Client: The target is a DUF3168 domain-containing protein from Eubacteriales, with this sequence: MTGETLSYINSVLKDELEIPYAFMEWQDDPPKAYFVGDYSEGDTPEEDGCQEITFIIDGFTRGSWFSLEKYKQKIEQNIERTAILASGAGVAVSYGNASPVPTGDADLKHIQINLTIKEYKNGR

The starting design is a nanobody: EVQLVESGGRLVRTGGSLRLSCAASGFISSSDDTGWFRQAPGKEREVVAAIEAGDGETTHASFVKGRFTISRDNAKNTVYLQMNSLKPEDTAVYYCAADGGTITRLLLWPFYWGQGTQVTVSS

In silico complex, binder last:
């Protein structure tokens, strides 16, 4: 996944959807409910040069599941889109799924949300 | 051991108002946040509003747009959803829910659920 595509996804989550979100780690003390993004790349691209990426969003809170559910719902209802980036690269974002994840800490709640990103390189 | 009973759902006209009630029993009132979900036919359940047991902080889904207000009467162990300016798209079964704490396995989200109350908004 290119830095341009990553910046686009980060801006959608943080700025457009106003998710309390950071990529990989929080630099400051996080809010009561917060989300952390990461990604993994799929296998060999299709013949048209499309790269498939699994974008993983982990949400955490020591508050209630309602605070995680609110943001999961906002992502689910608003994340589906296509875009052409400044370089001319194409991006398609799809909602995958979401699951609660058991933690080793009885008070810490964890949700994992998966997105599928299809990236079309400029001129490929 | 935890029971949630919704009431107040009925048929109303567009632009009308309705108040839903959720009576809780067991340990729900002492430590757990509560809220409302709704489910329209053929759609997934979605959160509408929640209220924290401690400081009483409320949250509302963005589609509410100030039309719905959640509140709590601790003396009656009851949570309310005041719904104003109702629209046909608000037609759904409304479920009261309580936070289930830490979970290992659930069919839906980690919540205790009521049986639901039907709200129908006609044009």
């Amino acid at each position: 996944m290119t830095g341009e595509t990553l910046s686009y996804i980060n801006s959608v989550l943080k700025d457009e959807l106003e998710i309390p979100y950071a990529f990989m780690e929080w630099q400051d003390d996080p809010p009561k409910a917060y989300f952390v993004g990461d990604y993994s790349e799929g296998d060999t691209p299709e013949e048209d040069g499309c790269q498939e990426i699994t974008f993983i969003i982990d949400g955490f809170t020591r508050g209630s599941w309602f605070s995680l559910e609110k943001y999961k719902q906002k992502i689910e209802q608003n994340i589906e889109r296509t875009a052409i980036l400044a370089s001319g690269a194409g991006v398609a974002v799809s909602y995958g799924n979401a699951s609660p994840v058991p933690t080793g800490d009885a008070d810490l709640k964890h949700i994992q949300i998966n997105l599928t990103i299809k990236e079309y390189k400029n001129g490929r | 051991e935890v029971q949630l009973v919704e009431s107040g759902g009925r048929l109303v006209r567009t632009g009308g108002s309705l108040r839903l009630s959720c009576a809780a029993s067991g340990f729900i009132s002492s430590s757990d946040d509560t809220g409302w979900f709704r489910q329209a036919p053929g759609k997934e359940r979605e959160v509408v509003a929640a209220i924290e047991a401690g400081d009483g902080e409320t949250t509302h889904a963005s589609f509410v747009k100030g039309r719905f207000t959640i509140s709590r009467d601790n003396a009656k162990n009851t949570v309310y959803l005041q719904m104003n300016s109702l629209k046909p798209e608000d037609t759904a079964v409304y479920y009261c829910a309580a936070d289930g704490g830490t979970i290992t396995r659930l069919l839906l989200w980690p919540f205790y659920w009521g049986q639901g109350t039907q709200v129908t908004v006609s044009s």

How does it sit?

Consultant: All structures and outcomes here are model predictions, so experiments could show something different. Numbering is sequential along each chain, with no antibody scheme.

The binder gathers around the target's helical W65 and F66. Its F37, A50, D99 and F111 lie against F66, while I103, P110 and F111 meet W65, and W109 reaches a target strand around P100. At the edges, binder E52 forms a salt bridge with target K32, and framework residues E46 and V47 hydrogen-bond to target Q77 and Q73. This is the first template, meaning the best design so far, on which mutations are made.

Client: What do D33Q, G101R and F111Y do together?

Consultant: Computed binding goes down, so the template stays. Originally, D33 in CDR1 hydrogen-bonds to target S64. In CDR3, G101 grazes target W65 and K109, and F111 rests on W65 and F66. The mutant cannot be placed reliably, and no single mutation can be blamed.

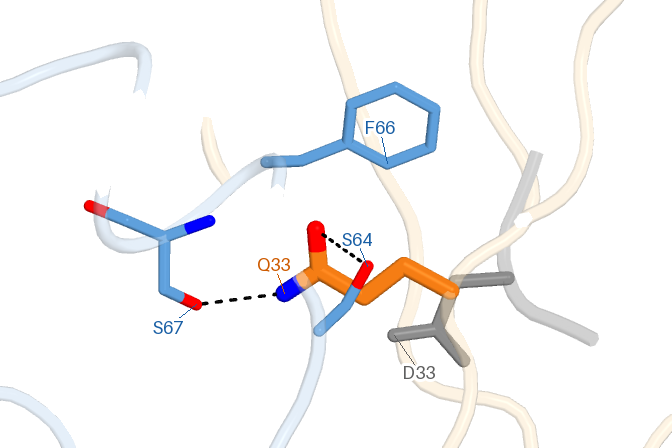
D33Q near target S64, F66 and S67, with the old side chain gray, the new one orange and target residues blue. In every panel, a dashed line is a polar contact in that particular model; a bond that most other predictions lack is treated as absent in the text.

Client: And F111M alone?

Consultant: That design is less likely to bind, by the model, and is dropped. It has no dependable pose to inspect, but flexible methionine may be a poor substitute for a flat ring against the target's aromatic pair.

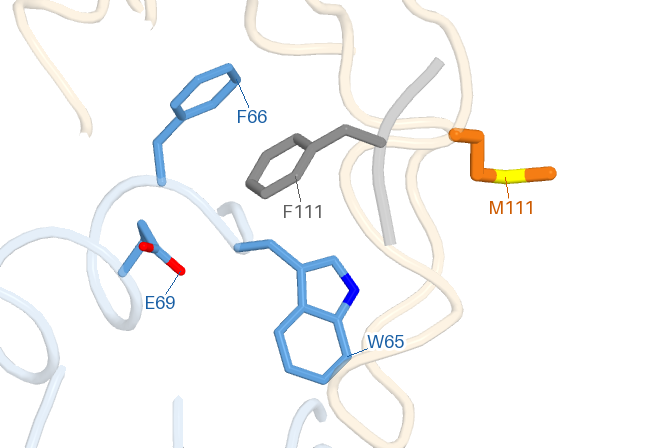
F111M laid onto the earlier design's pose, with target W65, F66 and E69.

Client: What about its CDR3 neighbour, with P110L?

Consultant: It comes out ahead in the prediction and becomes the template. Proline touches target W65, whereas leucine has no lasting contact in this design. Elsewhere, binder D55 and D57's precursor, E57, gain salt bridges to target K32, while some contacts with target S64 and Q73 disappear. Removing the rigid proline may let the binder settle differently.

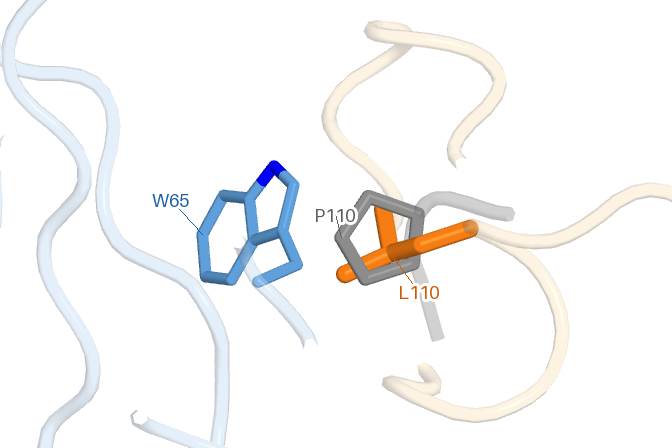
P110L beside target W65.

Client: How does T102V, also in CDR3, fare?

Consultant: It is predicted to be tolerated, without a gain, so the template keeps threonine. Neither side chain holds a contact with the target, which may be why exchanging a hydroxyl for a methyl matters little.

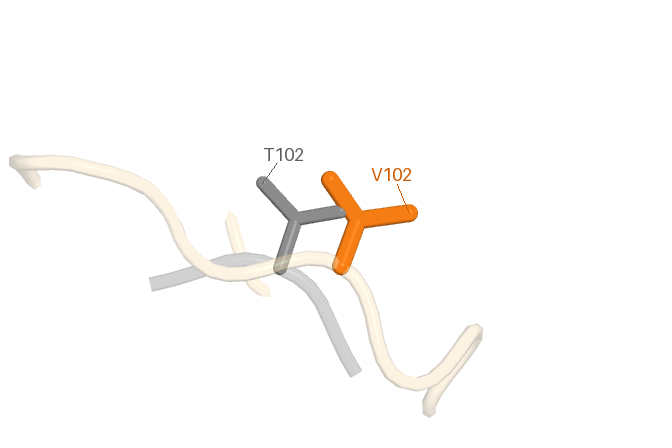
T102V, with no target residue close enough to draw.

Client: What happens with D55Q in CDR2?

Consultant: Computed binding stays about level, and D55 remains. Neutral glutamine gives up the salt bridge to target K32 and finds no replacement. With binder E52 and E57 also available to that lysine, this bridge may be dispensable.

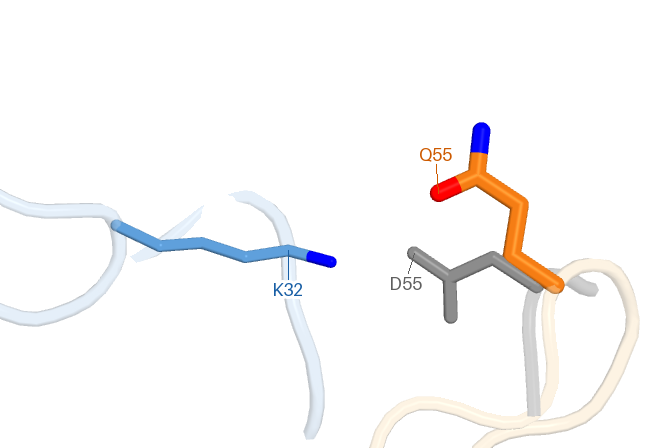
D55Q beside target K32.

Client: And F111R?

Consultant: This mutation is predicted to be damaging and is left out. The template's phenylalanine lies against target F66, while the arginine design has no trustworthy placement. As with methionine, losing the aromatic ring is a plausible cause, and a charge may also sit badly on this hydrophobic patch.

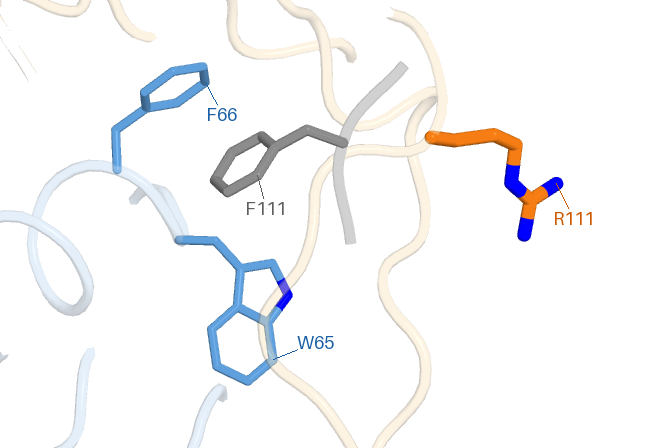
F111R laid onto the earlier design's pose, with target W65 and F66.

Client: What does I103V do in CDR3?

Consultant: The prediction is roughly a tie, so isoleucine stays. It touches target P100 and P102 in the template, whereas the shorter valine meets target W65. One hydrophobic contact seems to stand in for another.

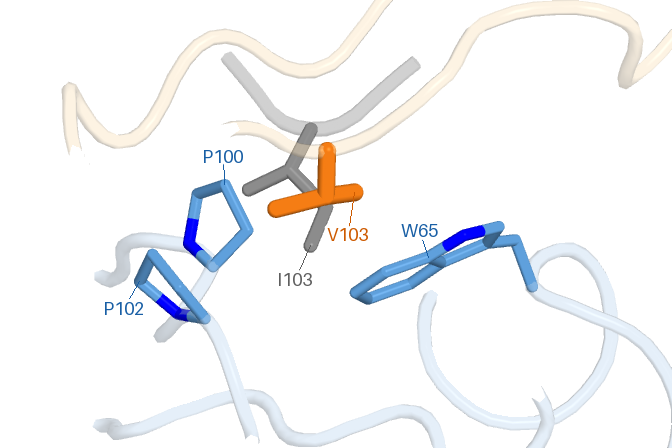
I103V with target W65, P100 and P102.

Client: How about E57D in CDR2?

Consultant: Computed binding goes up, and D57 joins the template. Both acids form a salt bridge with target K32. Binder V47 regains its packing against target Q73, while binder D99 loses packing against target W65. The shorter acid may hold the bridge in a better geometry, though the contacts do not establish that.

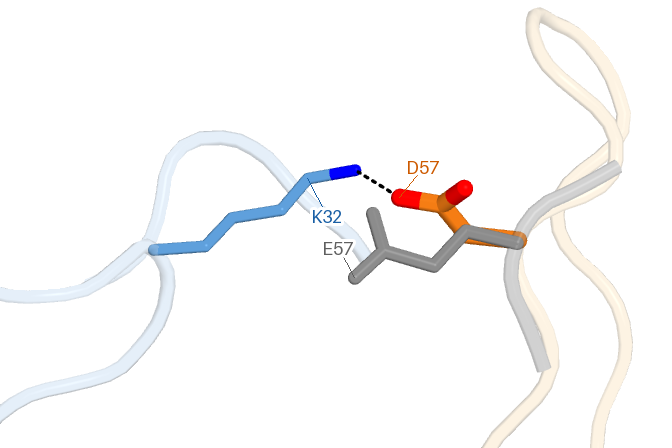
E57D beside target K32.

Client: What about combining T34M in CDR1 with T102V and W109Q in CDR3?

Consultant: This design comes out far ahead in the prediction, and all three are carried forward. Their own contacts explain little. Binder residue 34 only brushes target F66 before and after, and neither 102 nor 109 has a persistent partner, W109 having already lost its starting contacts. The visible gain is binder L107 settling against target P100. CDR3 may be rearranging, but no one mutation can take the credit.

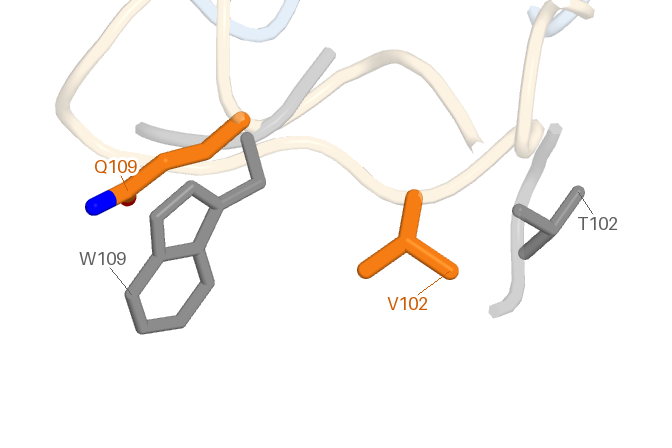
W109Q and T102V, with no target residue close enough to draw.

Client: What does F111Y do by itself on this template?

Consultant: It is predicted to boost binding and is kept. Tyrosine preserves the ring's contacts with target W65 and F66 and adds a hydrogen bond to target E69. Binder L107 also gains contacts with target K72, A98 and S99. An aromatic ring with a polar tip appears to suit this spot. The earlier setback involving F111Y may therefore reflect its companion mutations or the different template.

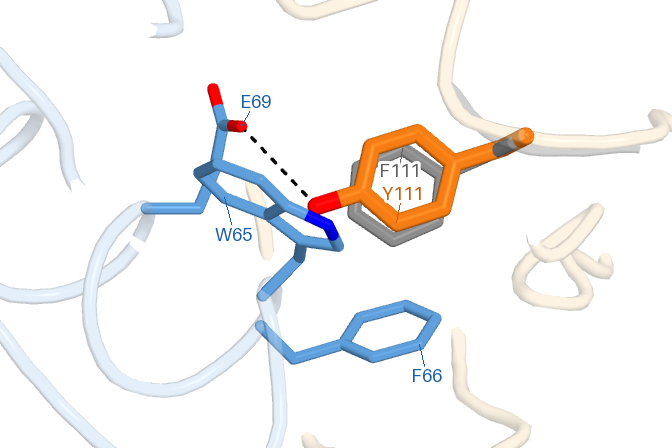
F111Y with target W65, F66 and E69.

Client: And A50V, D55S and T59Y, all in CDR2?

Consultant: Together they are predicted to diminish binding, so none is adopted. Binder residue 50 still meets target F66 and residue 59 still meets target K70, but serine loses the bridge to target K32. The pose shifts, trading contacts around target G63, S64, K70 and Q73. Extra bulk at 50 or 59 might displace the binder, though the effects cannot be separated.

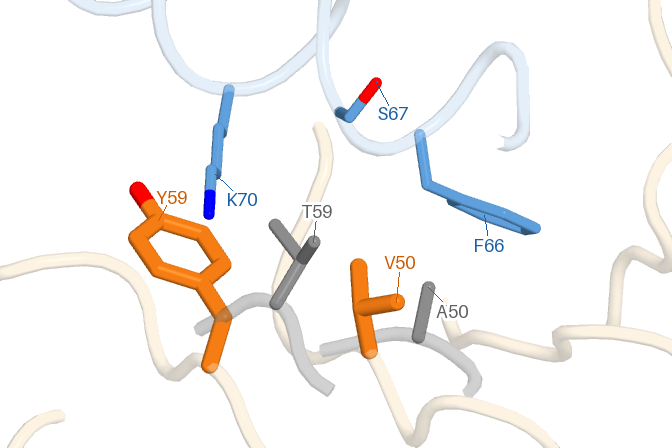
T59Y and A50V with target F66, S67 and K70.

Client: What about A97F, at the base of CDR3?

Consultant: The design is far less likely to bind, by the model, and alanine stays. Its methyl sits against target F66, and with phenylalanine no reliable arrangement emerges. There is probably too little room for a large ring.

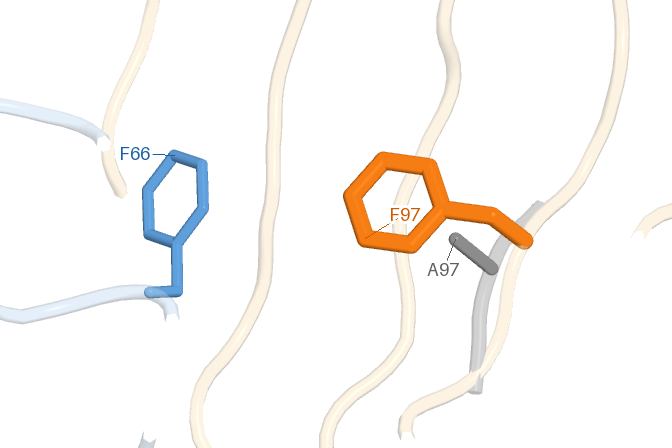
A97F beside target F66.

Client: How does R105P in CDR3 compare?

Consultant: Computed binding hardly moves, and the template is unchanged. Either residue only skims target S99 and P100. Binder L107 loses its contact with S99, apparently at little cost.

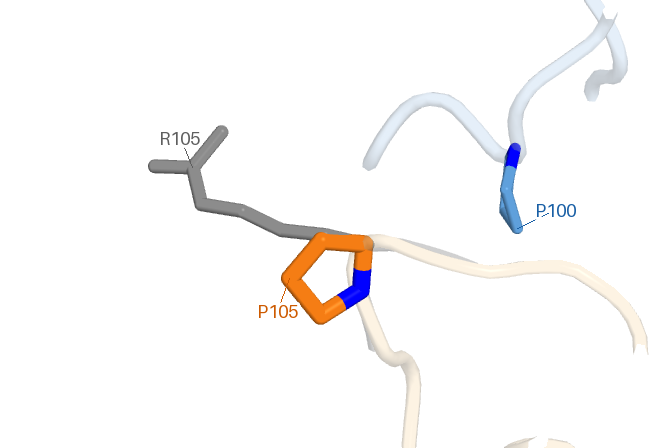
R105P near target P100.

Client: And G54A in CDR2?

Consultant: It comes out about even in the prediction and is not retained. Neither residue engages the target consistently, so the added methyl seems to have nothing to offer or disrupt.

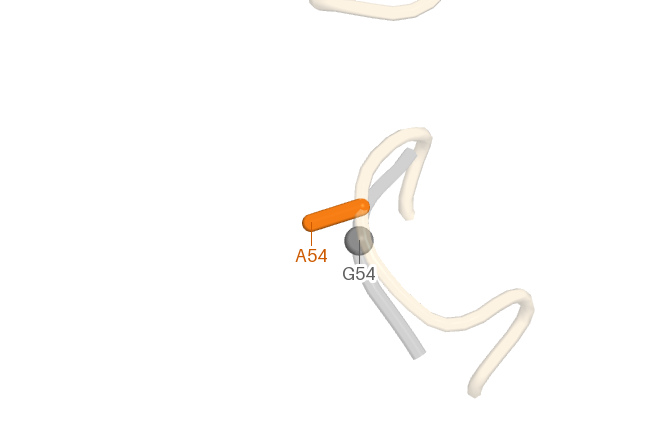
G54A, with no target residue close enough to draw.

Client: What does L110V do in CDR3?

Consultant: Computed binding goes down sharply, so leucine stays. In this template it spans target W65 and P100, while valine reaches only W65. Binder L107 also loses target K72, A98 and S99, although binder D99 gains packing against W65. Leucine's longer reach may brace the loop against the target's strand.

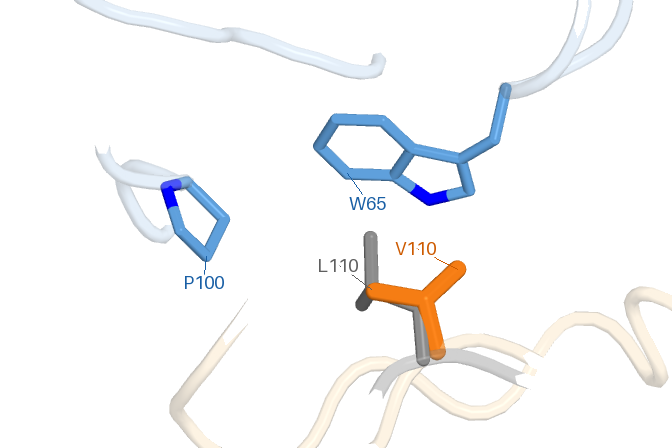
L110V with target W65 and P100.

Client: Which design is best overall?

Consultant: The one carrying T34M, E57D, T102V, W109Q, P110L and F111Y. It comes out far ahead of the start in the prediction, with a confidently modelled interface. Its sequence is: EVQLVESGGRLVRTGGSLRLSCAASGFISSSDDMGWFRQAPGKEREVVAAIEAGDGDTTHASFVKGRFTISRDNAKNTVYLQMNSLKPEDTAVYYCAADGGVITRLLLQLYYWGQGTQVTVSS

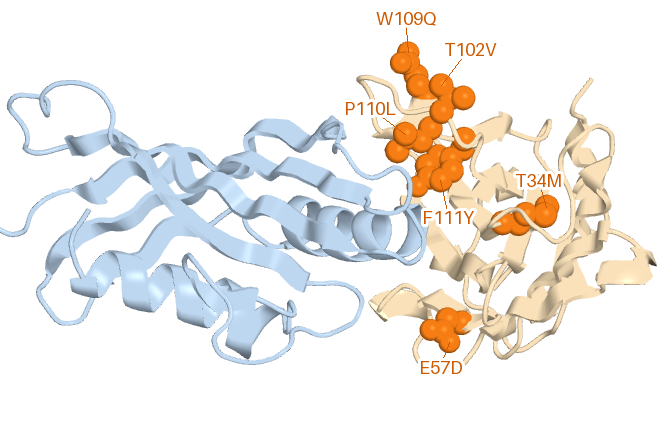
The whole final complex, with the target pale blue, the binder pale orange and side chains that differ from the start as orange spheres.

Client: So what does this target want from a binder?

Consultant: The predictions favor a close hydrophobic fit around target W65 and F66. On the binder, that means an aromatic ring at 111, preferably tyrosine to reach target E69, and a small residue at 97, with F37 and A50 alongside. They also favor leucine at 110, which joins I103 and L107 in covering target P100.

At the rim, acids at binder positions 52, 55 and 57 surround target K32, with aspartate preferred at 57 and the charge at 55 apparently optional. Framework residues E46, V47 and S62 add hydrogen bonds to target Q77, Q73 and K74.

The predictions argue against removing the binder's ring at 111, crowding 97 or shortening 110 to valine. Enlarging 50 and 59 also deserves caution, although that evidence comes only from a combined change.